A histidine flanked by arginines sits at the heart of this site on the group 2 truncated hemoglobin GlbO, where a 63-residue minibinder lays two helices against the surface. All structures and outcomes here are computed predictions, and experiments might show something different.

Target: MSDQDTPSLYEWAGGEQSFRRLIDAFYDRVERDELLSPMFPGGVHEEHRRNVTLWWCEVFGGPPGYTENLGGYERMLRHHIGLAITPEQRHRFAATMSLAADDAALPSDPEFRSAFMAYVEWGTRLALQNSSPGAEVVEHAPVPRWGWGVAPPYRG

Starting binder: SKENEKRMAEFKNQMKALTYKYWDVDHNVSLSKEEKDKQLAEIDKAQDELNAAFKEFMKEIAQ

Structure prediction before any mutation:
Amino acid sequence: MSDQDTPSLYEWAGGEQSFRRLIDAFYDRVERDELLSPMFPGGVHEEHRRNVTLWWCEVFGGPPGYTENLGGYERMLRHHIGLAITPEQRHRFAATMSLAADDAALPSDPEFRSAFMAYVEWGTRLALQNSSPGAEVVEHAPVPRWGWGVAPPYRG
Amino acid sequence: SKENEKRMAEFKNQMKALTYKYWDVDHNVSLSKEEKDKQLAEIDKAQDELNAAFKEFMKEIAQ
């Protein structure tokens, strides 16, 4: 199977509109969650939702909007320094993102959801590490680029 | 000690406050890109300095 025949996760999901629905569904749940909502005093504002949508689009193979317009990985990291995310909060974020994928009607095939949740697990663990006091800032690190791994979409 | 506990709490509070200031600036639609970038760079430096000071404090109390 050539690379030209396999869509990116971004394309498979339906592009930016699908990721915006995901991010809105996620943060709507976060705003109602007693464990997570205190991390966002005043709620999760429109500009934050837009910026995070660009991040997710880029990570999943879409346009490099976060790298080009928002400072790349370093900017994402600086939003986490000192927040001291707990393991319980990390787990709740990951679970909430899974539910948000259902809310947003992202593709439900096992291949997409396994790749999606692998990123969520990896990314939330990095966020936890980077939120610790004294965490190292890695300048000029690239925004990660996530793919299907070993389970591409079924073409039965 | 009570002094170390006070210093620890102060570091944690300052680190969190700087990061929320970062959020406030980054999401402020009234700032031009140039002014936003300038203010974020100032906060970057403050975060780096506070992180370095915290690391030195942790070494100090580990003795």

That histidine is the target's His79, surrounded by Thr19, Tyr22, Trp23 and Asp26 from the binder's first helix. The second helix runs past the target's Arg75 and Arg78 to its Pro133–Glu136 loop. Each variant is compared with the parent, meaning the best design so far.

## Variant 1: Gln47 to Asp

Gln47, in the binder's second helix, hydrogen-bonds to both the backbone and the side chain of the target's Arg78. Changing it to Asp is predicted to be severely damaging, and no reliable pose emerges. Although its charge complements arginine, Asp is shorter and lacks the amide donor, so it probably cannot keep the backbone bond.

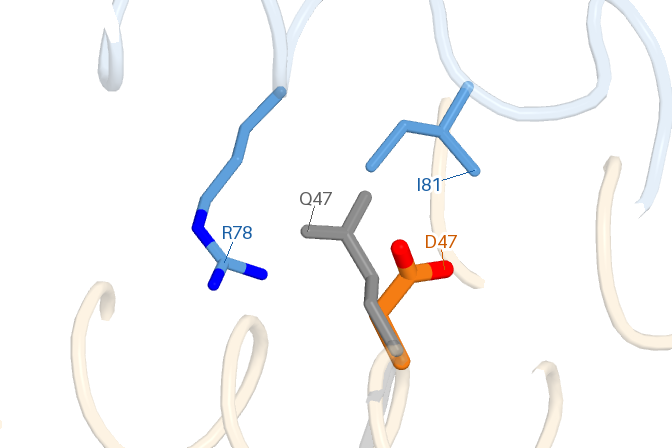
Gln47 to Asp, overlaid on the parent's pose, with the old side chain gray, the new one orange, and target Arg78 and Ile81 blue. The close-ups each come from a single predicted structure, whose polar contacts are dashed; the description keeps to bonds found in a majority of the models.

## Variant 2: Thr19 to Gln

The binder's Thr19 rests against target His79 and Leu83 and hydrogen-bonds to the Ile81 backbone. With Gln here, the design scores far below the parent. Its placement is uncertain, perhaps because the longer side chain overshoots a backbone that threonine's hydroxyl just reaches.

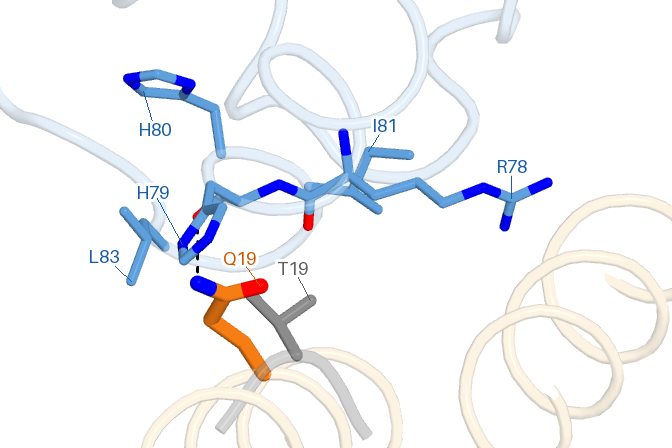
Thr19 to Gln, with target His79, Ile81 and Leu83.

## Variant 3: Met15 to Asp

Met15, in the first helix, leans on the target's Pro133. Asp is predicted to be highly damaging, leaving no dependable docking. A short, charged group is likely a poor partner for proline's nonpolar ring.

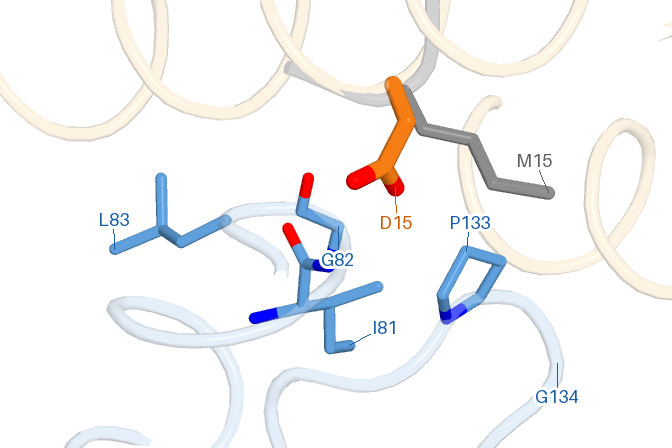
Met15 to Asp on the parent's pose, near target Leu83 and Pro133.

## Variant 4: Met15 to Gln

Gln offers the target's Pro133 a side chain about as long as Met15. This variant scores far below the parent and cannot be placed reliably. Length alone seems insufficient when a polar amide replaces the greasy thioether.

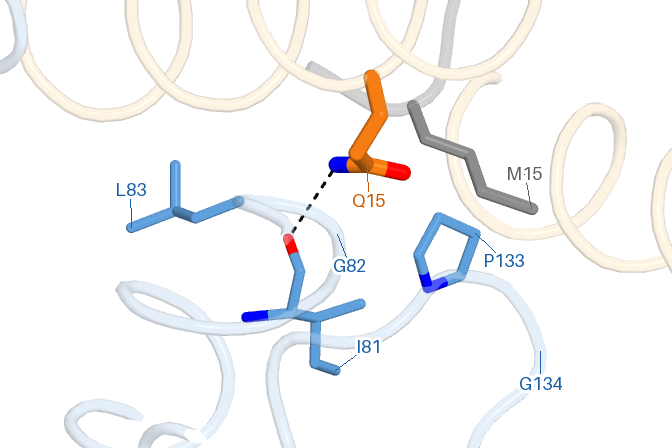
Met15 to Gln, with target Leu83, Pro133 and Gly134.

## Variant 5: Met15 to Val

Replacing Met15 with Val keeps a hydrophobic group facing target Pro133. The predicted effect is strongly damaging, with the binding mode unresolved. Short, branched Val may lack the reach and suits a helix less well, suggesting that length and nonpolar character both matter.

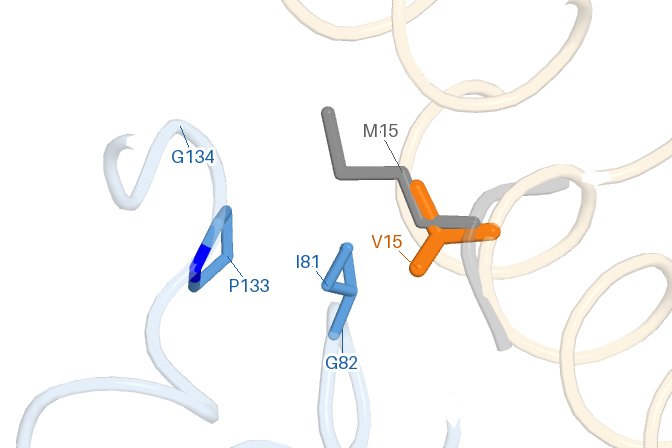
Met15 to Val on the parent's pose, near target Ile81 and Pro133.

## Variant 6: Thr19 to Trp

A large indole replaces Thr19 and its hydroxyl beside target His79, Ile81 and Leu83. The design scores far below the parent. No convincing complex forms, plausibly because the ring crowds a snug space.

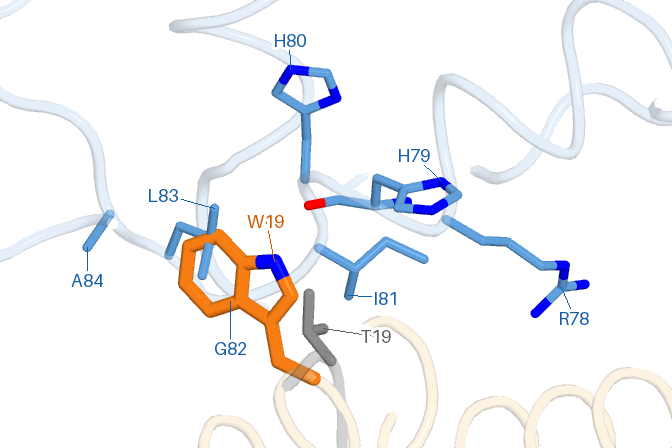
Thr19 to Trp on the parent's pose, among target His79, Ile81 and Leu83.

## Variant 7: Tyr22 to Gly

The binder's Tyr22 lies across the target's Arg75, Arg78 and His79. Cutting it back to Gly is predicted to be very damaging, and the pose becomes uncertain. Lost aromatic packing and a more flexible helix could both contribute.

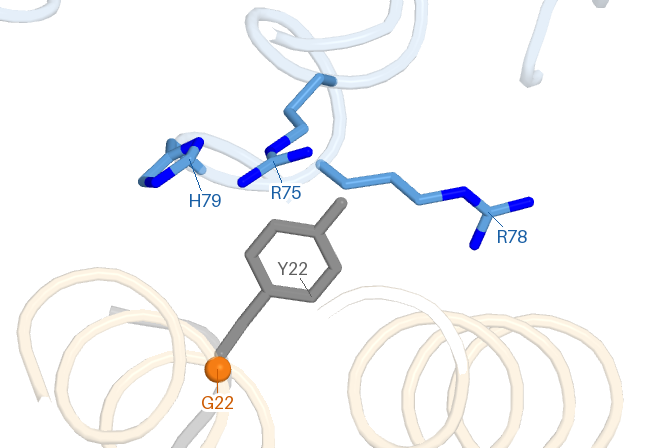
Tyr22 to Gly on the parent's pose, with target Arg75, Arg78 and His79.

## Variant 8: Asp26 to His

Asp26 of the binder forms a salt bridge with target Arg75 and touches and hydrogen-bonds to His79. His in its place scores far below the parent, without a trustworthy pose. The bulkier, mostly neutral ring presumably forfeits the charge pairing.

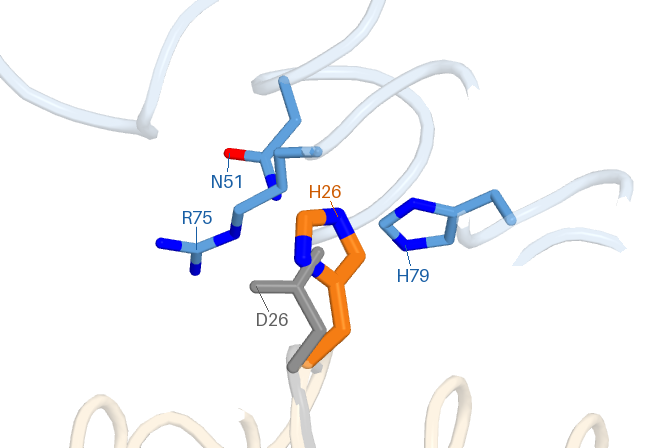
Asp26 to His on the parent's pose, with target Asn51, Arg75 and His79.

## Variant 9: Gln47 to Tyr

Tyr replaces the Gln47 amide that bonds to target Arg78. The variant scores below the parent. The binder shifts, setting Tyr47 against target Trp122 and Arg125, while its Met15, Thr19 and Tyr20 lose their respective contacts with Pro133, His79 and the Met39 backbone. The new packing apparently does not repay those losses.

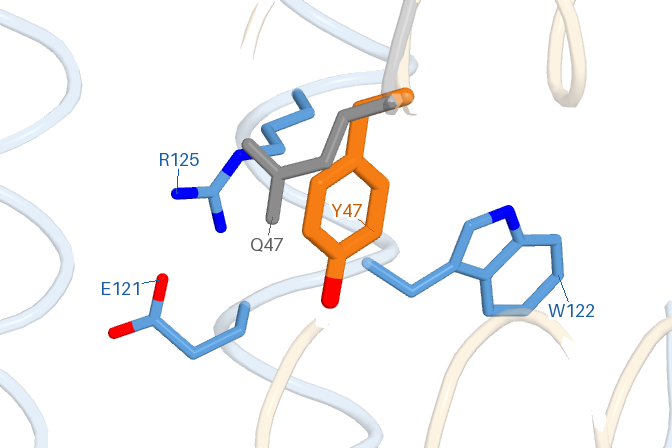
Gln47 to Tyr, with the parent overlaid on the new pose near target Trp122 and Arg125.

## Variant 10: Asp48 to Leu

On the second helix, Asp48 makes a salt bridge with target Arg78 but also lies near the like-charged Glu139. Leu is predicted to be heavily damaging and yields no credible docking. The bridge probably matters more than any repulsion relieved.

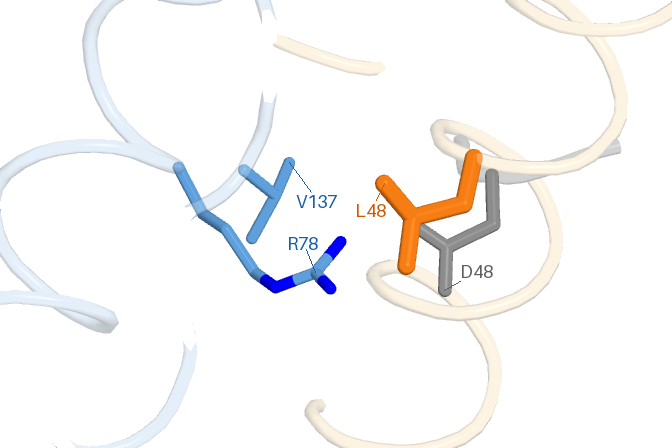
Asp48 to Leu on the parent's pose, beside target Arg78 and Val137.

## Variant 11: Asp26 to Gln

Gln puts a neutral amide where Asp26 engages target Arg75 and His79. The result scores far below the parent, with no well-defined pose. Together with the His variant, this suggests that hydrogen bonding cannot stand in for a compact negative charge.

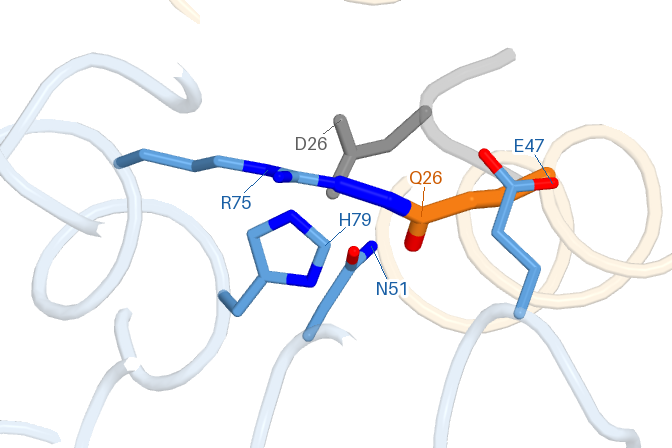
Asp26 to Gln, with target Glu47, Asn51, Arg75 and His79.

## Variant 12: Asn51 to Thr

The binder's Asn51, in the second helix, touches target Gly134 and hydrogen-bonds to the backbones of Gly134 and Ala135. Thr is predicted to be damaging. The binder docks differently, with Thr51 against target Arg125 and Leu126, possibly because the amide was tethering it to the loop.

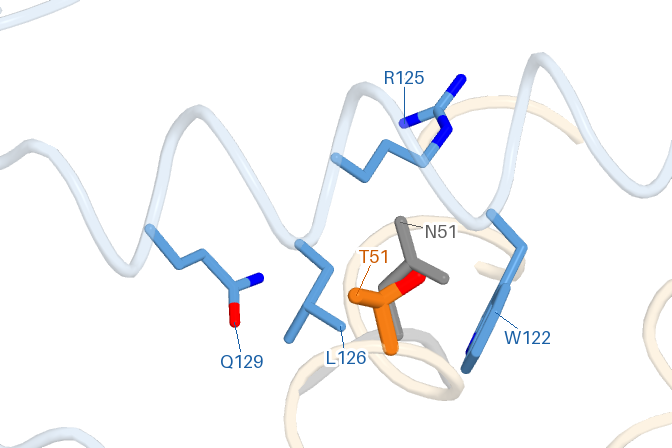
Asn51 to Thr, with the parent overlaid on the new pose near target Arg125 and Leu126.

## Variant 13: Thr19 to Lys

Lys brings a long, charged chain to Thr19's place among target His79, Ile81 and Leu83. It scores far below the parent, and its docking is unresolved. Gln, Trp and Lys differ chemically but are all larger than Thr, which points to a need for a small hydrogen-bonding group.

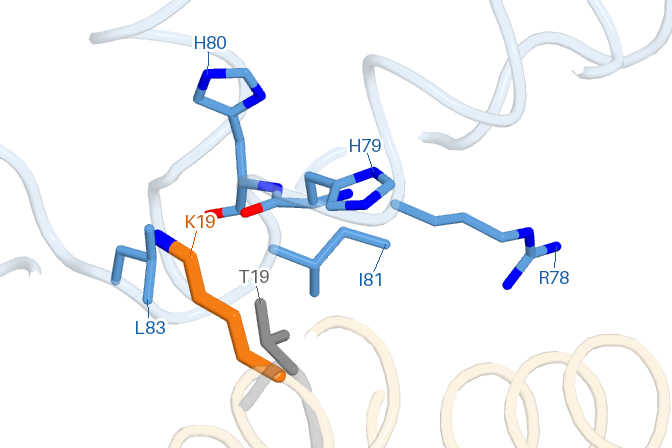
Thr19 to Lys on the parent's pose, with target His79, Ile81 and Leu83.

## Variant 14: Asp44 to Ala

Asp44, in the second helix, meets target Arg78 through packing, a backbone hydrogen bond and a salt bridge, and sits near target Glu74. Ala is predicted to be strongly advantageous, and this variant becomes the parent. Ala44 keeps the packing and backbone bond. Relief from repulsion by Glu74, along with alanine's preference for helices, probably outweighs the lost bridge.

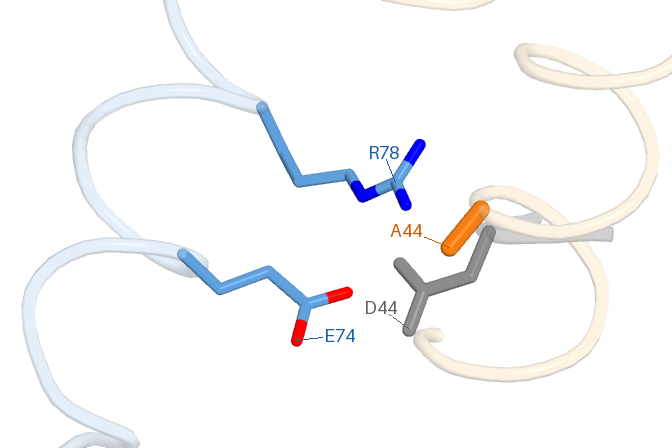
Asp44 to Ala, with target Glu74 and Arg78.

## Variant 15: Lys21 to Gln

Lys21, in the first helix, has no lasting contact with the target. With Gln there, the design scores above the parent, and the substitution is carried forward alongside Ala44. Gln21 has no consistent partner either, so contacts do not explain the gain.

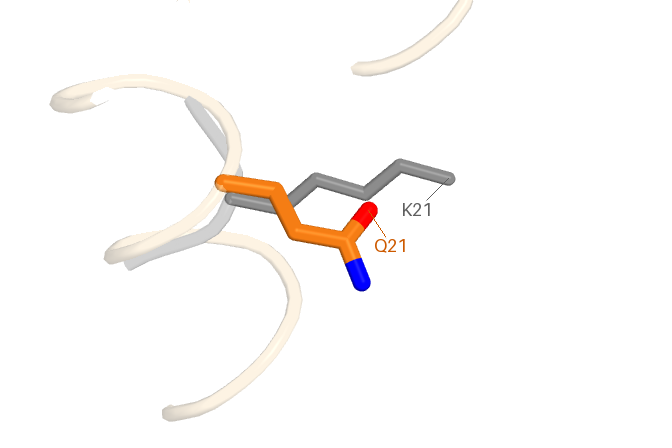
Lys21 to Gln, with no target residue near enough to draw.

## Variant 16: His27 to Glu

Near the end of the first helix, His27 touches target Glu47 and His48, hydrogen-bonding to the latter. Glu is predicted to be advantageous and joins Ala44 and Gln21 in the parent. It makes the same contacts. A carboxylate may accept the bond from His48 more readily, despite the acidic Glu47 nearby.

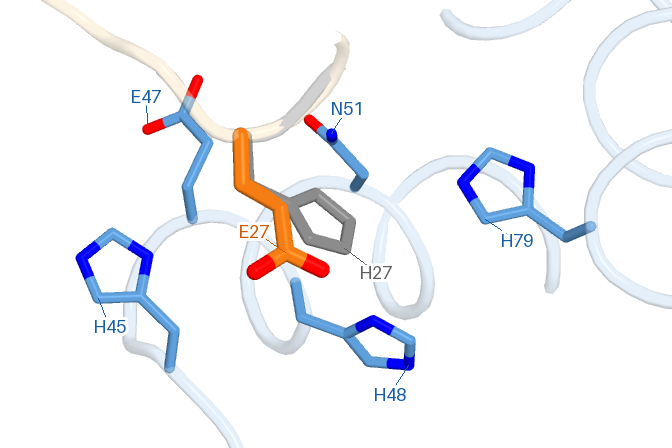
His27 to Glu, with target His45, Glu47 and His48.

## Variant 17: Glu27 to Arg

Arg reverses the charge that Glu27 presents to target Glu47 and His48. This variant scores far below the parent. The binder adopts another pose, in which Arg27 finds no stable partner. A long cation may suit His48 poorly, even with an acid next door.

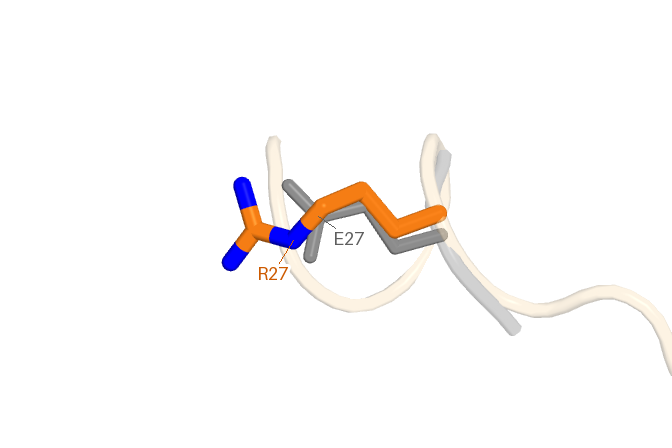
Glu27 to Arg, with the parent overlaid on the new pose and no target residue near enough to draw.

## Variant 18: Asn51 to Leu

Leu is close in shape to the binder's Asn51, which bonds to the backbone of target Gly134 and Ala135. The substitution is predicted to be damaging. Leu51 settles against target Ile81, while the binder's Met15, Gln47 and Lys55 lose their respective packing against Pro133, Ile81 and Gly134. As with Thr, removing the amide seems to release the loop.

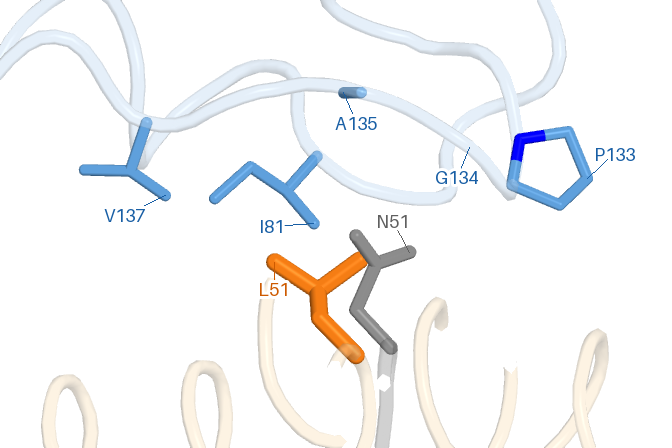
Asn51 to Leu, with target Ile81, Gly134 and Ala135.

## Variant 19: Glu27 to Ser

Ser puts a small hydroxyl where Glu27 contacts target Glu47 and His48. It is predicted to be tolerated, scoring about level with the parent, which keeps Glu. Ser27 touches only Glu47, so the His48 bond appears dispensable.

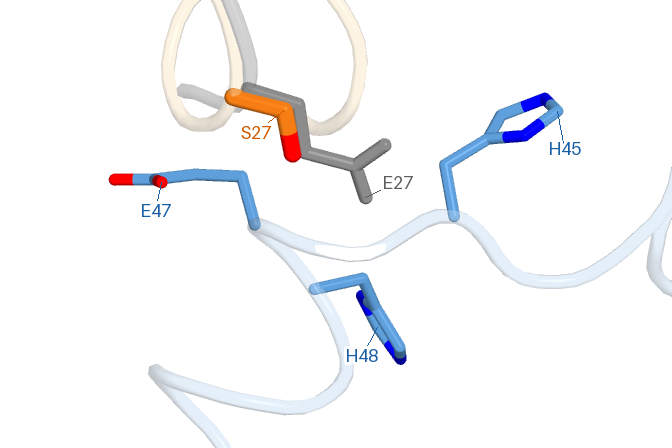
Glu27 to Ser, with target His45, Glu47 and His48.

## The resulting design

The best design combines Asp44 to Ala, Lys21 to Gln and His27 to Glu. It scores far above the start, with a confidently predicted interface.

Final binder: SKENEKRMAEFKNQMKALTYQYWDVDENVSLSKEEKDKQLAEIAKAQDELNAAFKEFMKEIAQ

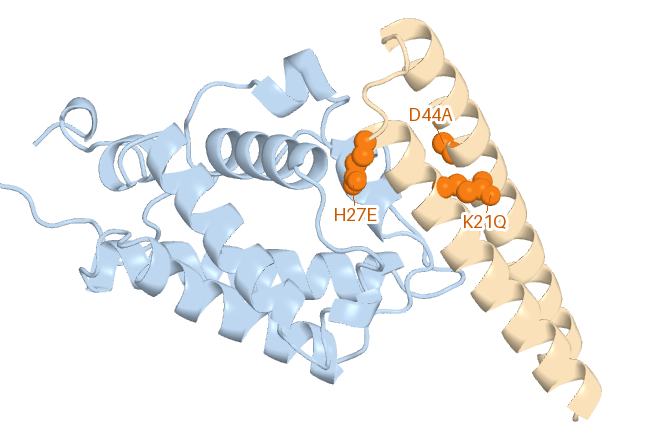
The whole final complex, with the target pale blue, the binder pale orange and the substituted side chains as orange spheres.

## What this target wants

Around the target's His79, the predictions favor a small hydrogen-bonding Thr at binder position 19, an aromatic Tyr at 22 and a compact acid at 26 to pair with target Arg75. The binder's Tyr20 and Trp23 add packing and bonds to the target backbone, though neither was varied. The target's Pro133–Glu136 loop appears best served by a long nonpolar Met at binder position 15 and an Asn amide at 51.

Facing target Arg78, the predictions favor Gln at binder position 47 and Asp at 48, but neutral Ala at 44, where target Glu74 is close. Binder position 27 accepts Glu or Ser, and Gln is preferred to Lys at 21 for no evident interface reason. The changes to avoid are larger residues at 19, short or polar ones at 15, Gly at 22, Arg at 27, and loss of the acids at 26 and 48 or the amides at 47 and 51.